# Side-chain replacements in a minibinder against a CHRD domain-containing protein

The target is a CHRD domain-containing protein from Nocardioidaceae, possibly a single domain of it.

Target sequence: MDKRSTVLAATALTAVAGAGIIATSLPGAAAPGSAGTGPVHLGAVLVGGNEVTAGDTDGYGLADVHVARREICWKITVSGVDTIAAAHIHAGPSKVSGPVVVPLVPVDKGCTEVPRRTARFIADHPSQWYVNVHNAEFPAGALRGQLRK

Starting binder sequence: GEEEIARQRELLVAEYEELLAEYEARGRPEASVSPEALRAAVDALPPASVEKLVGIVAADFNPEADDDELDRQGGELNTDELHVFGAFLQLAL

Backbone model:
Amino acid sequence: MDKRSTVLAATALTAVAGAGIIATSLPGAAAPGSAGTGPVHLGAVLVGGNEVTAGDTDGYGLADVHVARREICWKITVSGVDTIAAAHIHAGPSKVSGPVVVPLVPVDKGCTEVPRRTARFIADHPSQWYVNVHNAEFPAGALRGQLRK
Amino acid sequence: GEEEIARQRELLVAEYEELLAEYEARGRPEASVSPEALRAAVDALPPASVEKLVGIVAADFNPEADDDELDRQGGELNTDELHVFGAFLQLAL
Repeated sequence: MDKRSTVLAATALTAVAGAGIIATSLPGAAAPGSAGTGPVHLGAVLVGGNEVTAGDTDGYGLADVHVARREICWKITVSGVDTIAAAHIHAGPSKVSGPVVVPLVPVDKGCTEVPRRTARFIADHPSQWYVNVHNAEFPAGALRGQLRK
Repeated sequence: GEEEIARQRELLVAEYEELLAEYEARGRPEASVSPEALRAAVDALPPASVEKLVGIVAADFNPEADDDELDRQGGELNTDELHVFGAFLQLAL
């Protein structure tokens, strides 16, 4: 199963790009700041009150997230919650629920490859993205926190 | 003009629907944004936002784009643009 082949089969975007606009419509965007070549380190404080719906008001967590060019690594610790079944990075600013963009498997720590654009946007604008954890009691989300530098 | 923006909106929706079908074929959890919801979100975007998202989505699938070119096509997204972009990113899983 090849996700990139699947996406390339949707080359209907090539018809959009056939207007010759895609590469030229964004010339001159400023280079990233002086962040250097190393990974960007982000954190999040995970609390139930940050879930848009009801979260676990007794729980607390911390996420440490490292964003490299095409890789995200994480460590998550939680307290006061039942066993965590899933963890994710989602697209969405504070007070907004949005889609999963990076599954964090296994929950407690790991690394995964991500598209360059996913890594760039998360590193450049961390507060537009959030970490959350889910368990059986709170399937829509138990604890949540926005990413920050 | 108006005809080009309408075409761009339809291309975003068509691409999303195709990616969604493939996402579902991989047996992934249900996508967060339905095709109907995505169409509504795209229709509500101003033309500049539609053009921006078309460029971002198309660049992601250009095999000749390097990291510097992809980085130049980044930039800040507002909440409405982020919702649409995030929906596309989910389908790449």

All structures and binding outcomes described here are computational predictions, and none comes from an assay.

## Helix 4 and the target's arginines

The first variant changes arginine 28 to glycine and aspartate 71 to asparagine, and is predicted to bind much more loosely than the starting design. That design remains the template, the best binder so far, on which each variant is built. Binder loop position 28 has no lasting contact either way. In helix 4, Asp71 forms salt bridges with target Arg116 and Arg120, whereas neutral Asn71 only grazes Arg120. The binder shifts, and the effects of the two replacements cannot be separated.

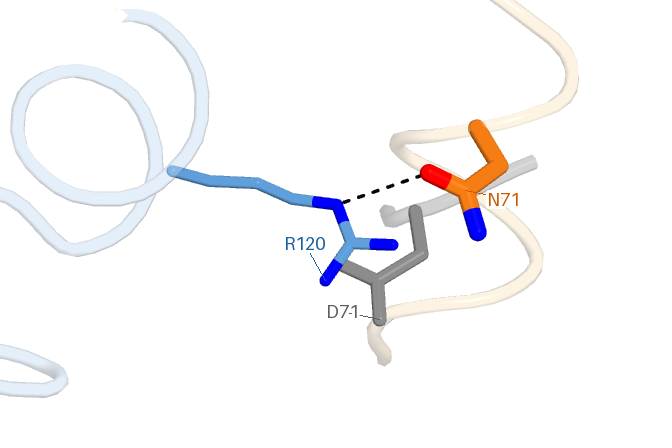
Aspartate 71 to asparagine beside target Arg120, with the old binder overlaid on the new pose (old side chain gray, new orange, target residues blue). The close-ups each come from a single predicted structure, whose polar contacts are dashed; some don't hold up in repeat predictions, and the text doesn't count them.

Relative to the template, glutamate 15 to tryptophan with glutamine 73 to arginine seems to strongly disfavor the modelled complex. Binder position 15 loses a faint contact with target Val7, and position 73 loses its backbone hydrogen bond to target Arg117. Repulsion between the two arginines may contribute.

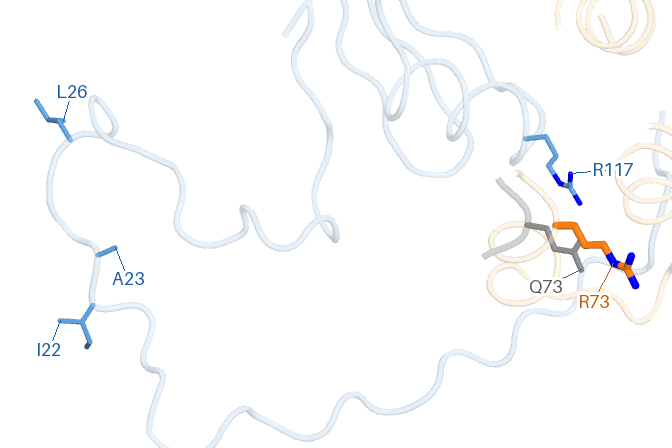
Glutamine 73 to arginine, with target Ile22, Ala23, Leu26 and Arg117.

## Helix 5 and the loop before it

With glutamate 18 to valine and alanine 92 to aspartate in place, the binder is expected to bind worse. Its position 18 stays marginal, while Asp92 gains packing against target Pro115 and a salt bridge to Arg117 where alanine has no stable contact. The pose moves, and the added contacts do not explain the decline.

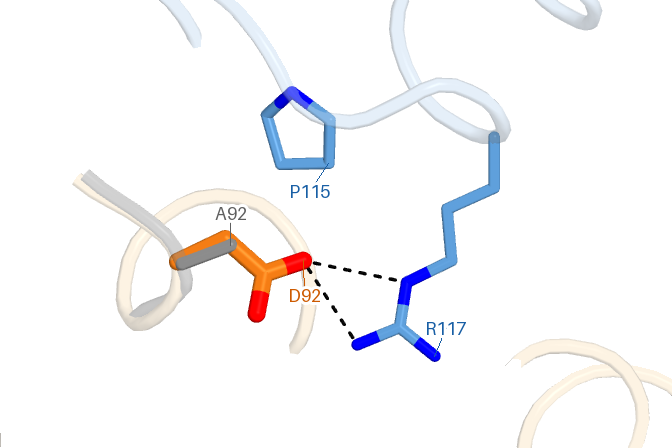
Alanine 92 to aspartate beside target Pro115 and Arg117, with the old binder overlaid on the new pose.

In a word, the prediction for glutamine 90 to glutamate is worse. In binder helix 5, Gln90 rests against target Pro99 and Val100, but Glu90 keeps only Val100. The two side chains are similar in size, which suggests that charge is unwelcome on this nonpolar surface.

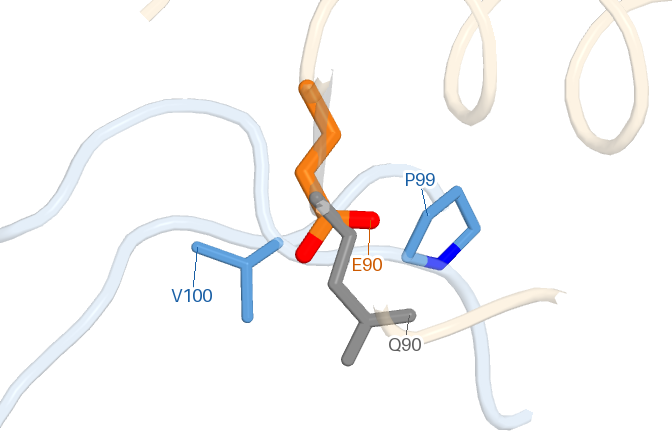
Glutamine 90 to glutamate, with target Pro99 and Val100.

Combining glutamate 15 to serine with leucine 77 to glutamate gives a binder computed to be far looser than the template. Binder loop residue Leu77 originally lies against target Phe121 and makes a backbone hydrogen bond to Gln128, while Glu15 only skims the target. A carboxylate may suit that aromatic neighbor poorly, but the variant cannot be placed reliably enough to read its contacts.

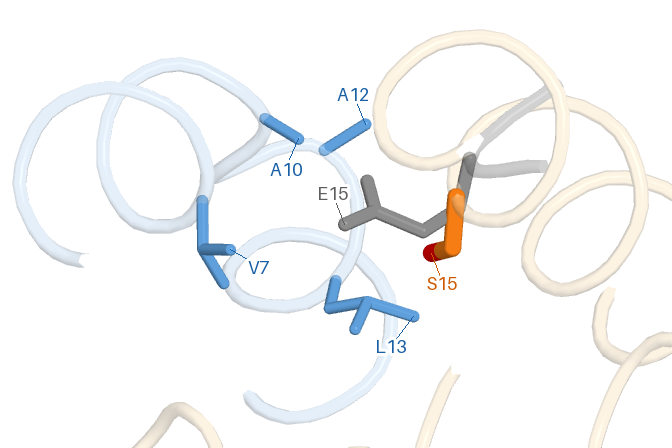
Glutamate 15 to serine, overlaid on the earlier pose, with target Val7, Ala10, Ala12 and Leu13.

Compared with the template, glutamate 76 to alanine with glutamine 90 to glutamate is predicted to disfavor complex formation sharply. Alanine removes the binder side chain that meets target His125, possibly compounding the cost of Glu90 alone. Again, no dependable pose emerges.

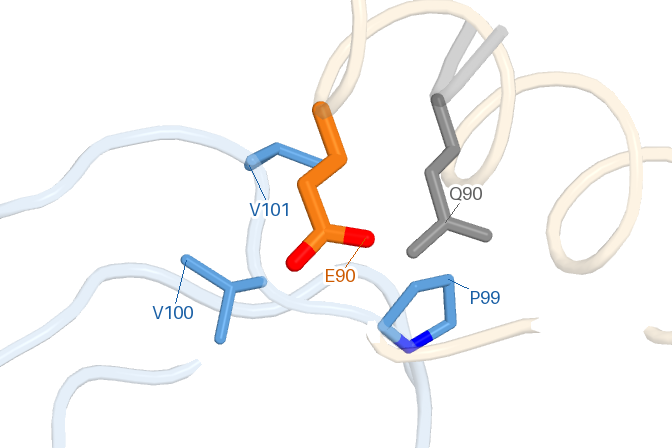
Glutamine 90 to glutamate, with target Pro99, Val100 and Val101.

## Around the loop between helices 3 and 4

With proline 63 to glutamate and aspartate 71 to asparagine, the modelled binder plausibly binds better, and it becomes the template. Its Glu63 brushes target Arg117, where proline has no stable contact, and Asn71 trades two salt bridges for a hydrogen bond to target Arg120. As the pose shifts, binder Glu64 takes over Asp67's salt bridge to target Arg70. Since Asn71 also appears in the much poorer first variant, its effect may depend on context, or the gain may come from freeing the loop of proline and adding negative charge.

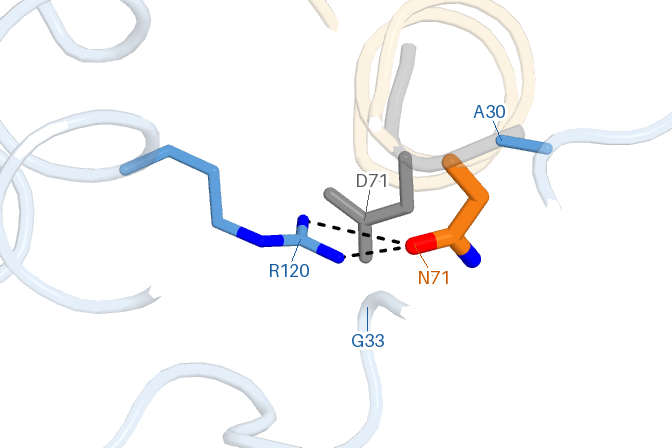
Aspartate 71 to asparagine with target Ala30, Gly33 and Arg120, the old binder overlaid on the new pose.

The predicted verdict on isoleucine 56 to phenylalanine with asparagine 62 to aspartate is better, and both are carried forward. In binder helix 3, Ile56 scarcely reaches target Arg117, whereas Phe56 makes a backbone hydrogen bond to it and lies against target Phe121. Binder position 62, previously unengaged, now meets target Arg70 through packing, a salt bridge and a backbone hydrogen bond, and also bonds to the backbone of target Arg116. An acid seems well suited to this basic patch, although neither replacement is tested alone.

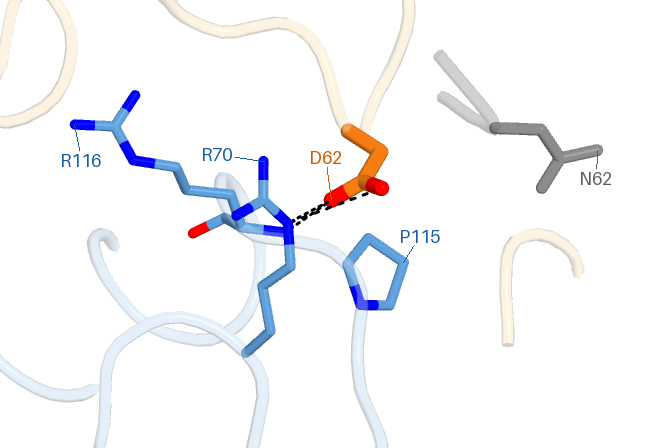
Asparagine 62 to aspartate beside target Arg70, Pro115 and Arg116, with the old binder overlaid on the new pose.

## The nonpolar face and the basic patch

Leucine 82 to isoleucine with phenylalanine 85 to alanine leaves predicted binding about on par with the template, which is retained. In binder helix 5, Leu82 contacts target Ala91, Gly92, Gln128 and Trp129, but Ile82 keeps only Trp129. Binder Ala85 loses the ring's contacts with target Arg117 and Phe121. New interactions, including a salt bridge from binder Asp60 to target Arg117, may compensate.

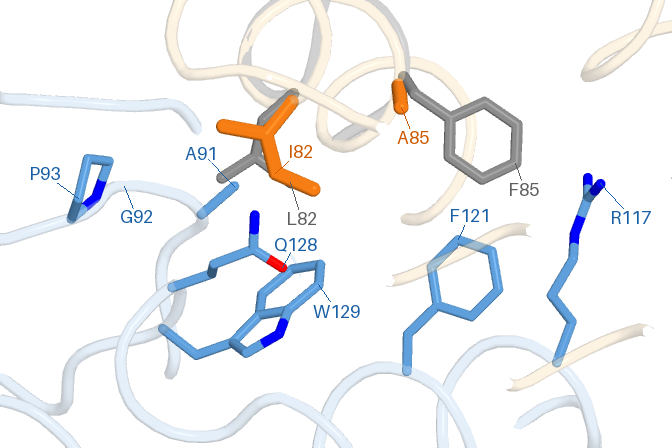
Leucine 82 to isoleucine and phenylalanine 85 to alanine, with target residues including Ala91, Arg117, Phe121 and Trp129.

Against the template, aspartate 62 to leucine with leucine 77 to phenylalanine appears to disfavor the computed complex heavily. Binder Phe77 preserves leucine's contacts with target Phe121 and Gln128, but Leu62 loses the whole network with target Arg70 and Arg116. The missing carboxylate is therefore the likelier cause.

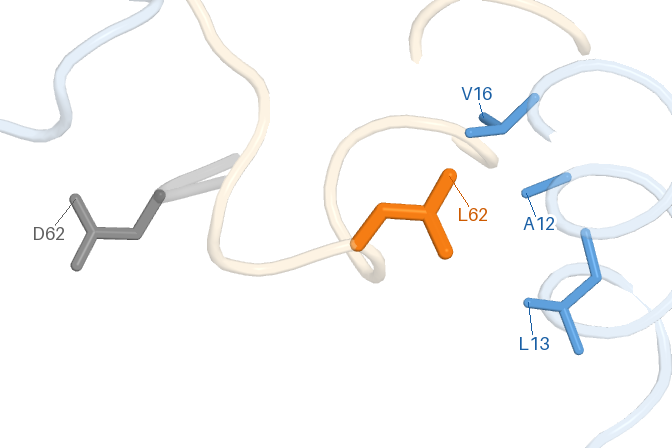
Aspartate 62 to leucine with target Ala12, Leu13 and Val16, the old binder overlaid on the new pose.

Carrying threonine 79 to aspartate and glutamine 90 to glutamate, the binder is expected to bind far worse. Its position 79 keeps target Pro93 but loses Val96, and its position 90 keeps target Val100 but loses Val101. Each new acid gives up a valine, consistent with a surface that prefers uncharged partners.

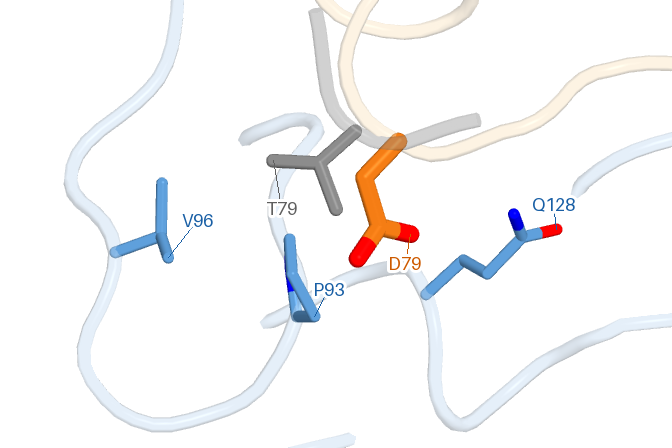
Threonine 79 to aspartate, with target Pro93, Val96 and Gln128.

For phenylalanine 61 to arginine with aspartate 62 to lysine, the prediction is simply worse. Binder Phe61, at the end of helix 3, shares a main-chain hydrogen bond with target Arg117, and binder Asp62 engages target Arg70 and Arg116. Neither new residue holds a contact, perhaps because these arginines repel the added positive charges.

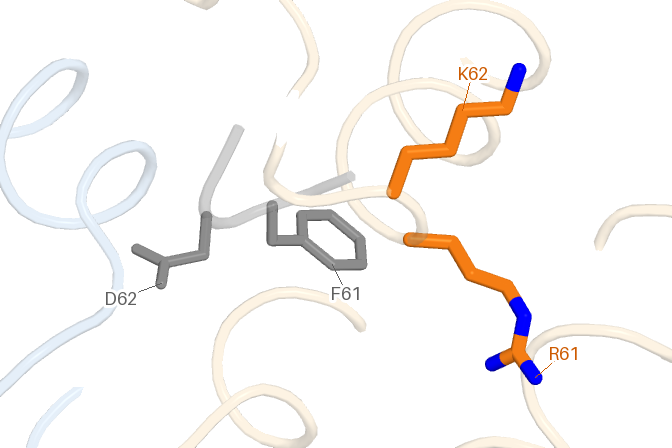
Phenylalanine 61 to arginine and aspartate 62 to lysine, with the old binder overlaid on the new pose.

Phenylalanine 61 to valine with glutamine 73 to lysine yields a binder modelled as looser than the template. Its Val61 lacks the main-chain bond to target Arg117, and Lys73 loses glutamine's packing against target Phe121. Binder Asp62 also loses its salt bridge to target Arg70, suggesting that the disturbance extends into the loop.

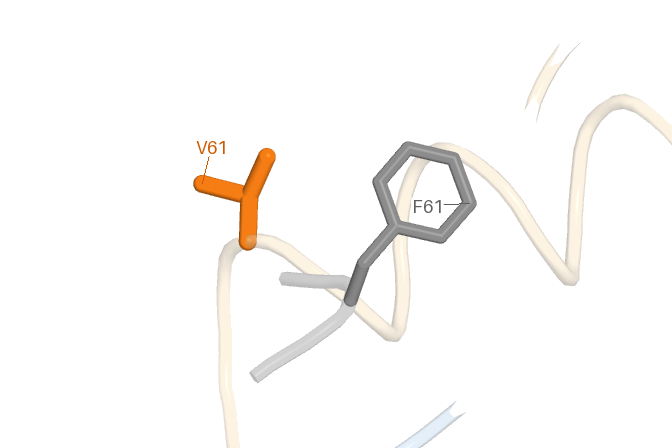
Phenylalanine 61 to valine, with the old binder overlaid on the new pose.

Relative to the template, threonine 79 to aspartate alone is predicted to strongly disfavor association. Binder Asp79 again keeps target Pro93 and loses Val96, and the pose shifts. A large penalty thus arises without Glu90, probably because a charge displaces threonine's methyl group beside nonpolar residues.

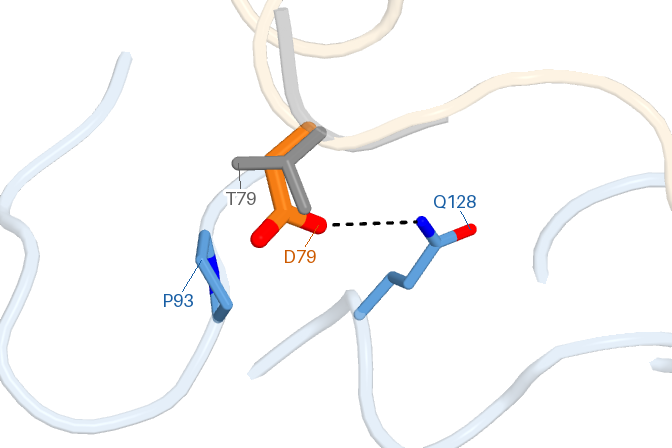
Threonine 79 to aspartate with target Pro93 and Gln128, the old binder overlaid on the new pose.

With only phenylalanine 61 to histidine in place, the binder plausibly binds worse in the model. The main-chain bond to target Arg117 fades to a light touch, and binder Asp62 loses its salt bridge to target Arg70 and its bond to the Arg116 backbone. All three replacements at position 61 lose the main-chain bond, so phenylalanine may help position this stretch of backbone.

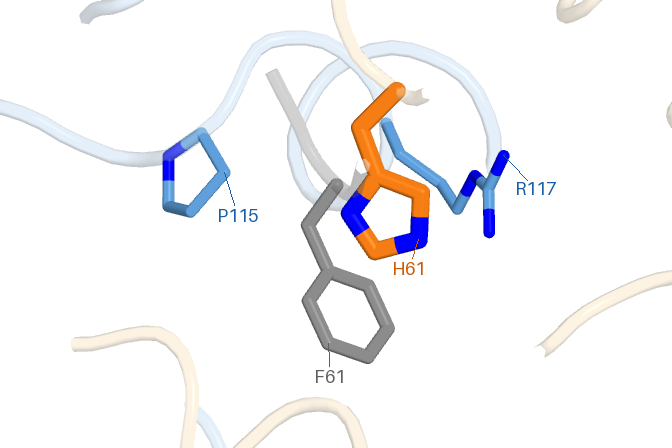
Phenylalanine 61 to histidine, with target Pro115 and Arg117.

## The target-facing side of helix 4

Summed up in a word, the computed outcome of aspartate 67 to glutamate is worse. Binder Asp67 pairs with target Arg116 and leans on Arg120, while the longer Glu67 forms salt bridges with target Arg69, Arg116 and Arg120. The binder shifts, however, losing Phe61's main-chain bond and Asp62's salt bridge, which may outweigh the new pairings.

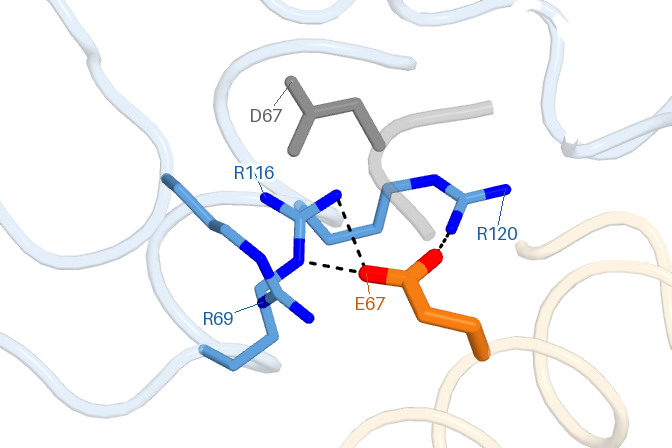
Aspartate 67 to glutamate among target Arg69, Arg116 and Arg120, with the old binder overlaid on the new pose.

Glycine 74 to phenylalanine gives a binder predicted to be tighter than the template, which it replaces. Binder Gly74 hardly reaches target Phe121, His125 and Gln128, whereas Phe74 packs against all three and Trp129. The ring probably fills a vacant, largely aromatic hollow. In the shifted pose, backbone hydrogen bonds to target Arg117 pass from binder Phe56 and Phe61 to Ala59, Asp60 and Asp62, and Phe56 leaves target Phe121.

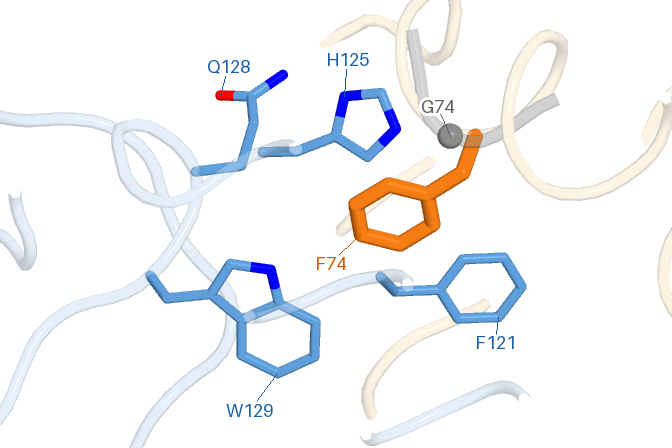
Glycine 74 to phenylalanine among target Phe121, His125, Gln128 and Trp129, with the old binder overlaid on the new pose.

Relative to this template, glutamate 22 to glutamine with phenylalanine 74 to tryptophan seems to disfavor the modelled complex. Binder position 22, previously unengaged, just grazes target Lys3. Trp74 retains target Phe121, His125 and Trp129 and forms a hydrogen bond to Gln128, but binder Phe85 loses contact with Phe121. The larger ring may crowd the site, although its effect is not isolated.

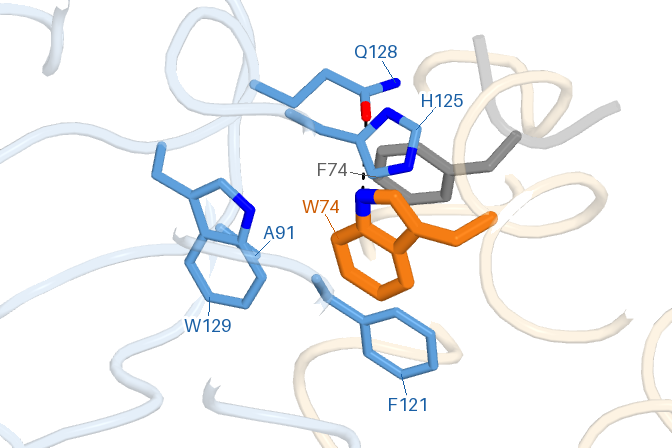
Phenylalanine 74 to tryptophan, with target Ala91, Phe121, His125, Gln128 and Trp129.

## The interface as a whole

The best design, predicted to bind far better than the start, carries isoleucine 56 to phenylalanine, asparagine 62 to aspartate, proline 63 to glutamate, aspartate 71 to asparagine and glycine 74 to phenylalanine.

Final binder sequence: GEEEIARQRELLVAEYEELLAEYEARGRPEASVSPEALRAAVDALPPASVEKLVGFVAADFDEEADDDELNRQFGELNTDELHVFGAFLQLAL

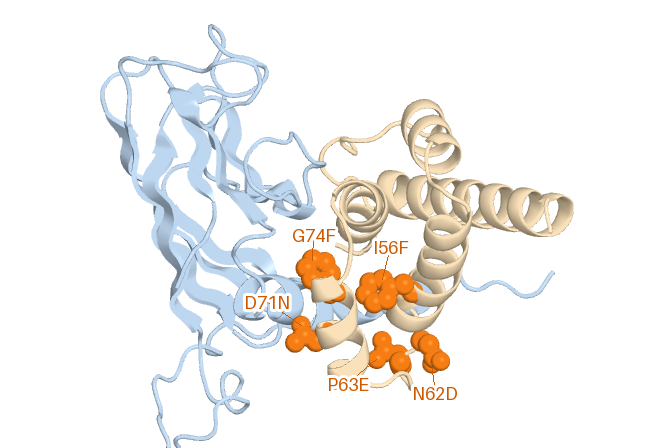
The final complex, with the target pale blue, the binder pale orange and side chains that differ from the start as orange spheres.

The predictions favor a binder that matches three parts of this target. The first is the basic patch of target Arg116, Arg117 and Arg120. Binder Glu63, Asp67 and Asp68 supply salt bridges there, while Ala59, Asp60, Asp62 and Ala65 hold Arg117 through their backbones. Phenylalanine at 61 and aspartate at 62 and 67 are preferred among the variants tried, and extra salt bridges do not by themselves improve predicted binding.

The second is the hollow formed by target Phe121, His125, Gln128 and Trp129. It favors phenylalanine at binder position 74 over glycine, and possibly over tryptophan, with polar Asn71 bonding to target Asp124 and His125 alongside.

The third is the largely nonpolar surface from target Ala91 to Val101, met by binder Thr79, Leu82, His83, Leu89 and Gln90, with Ser32 bonding to the backbone of target Val100. Reduced packing at binder positions 82 and 85 is tolerated in the one variant that tests it. The predictions favor keeping this face uncharged, avoiding glutamate at 90 and especially aspartate at 79, and avoiding new positive charges opposite the target's arginines.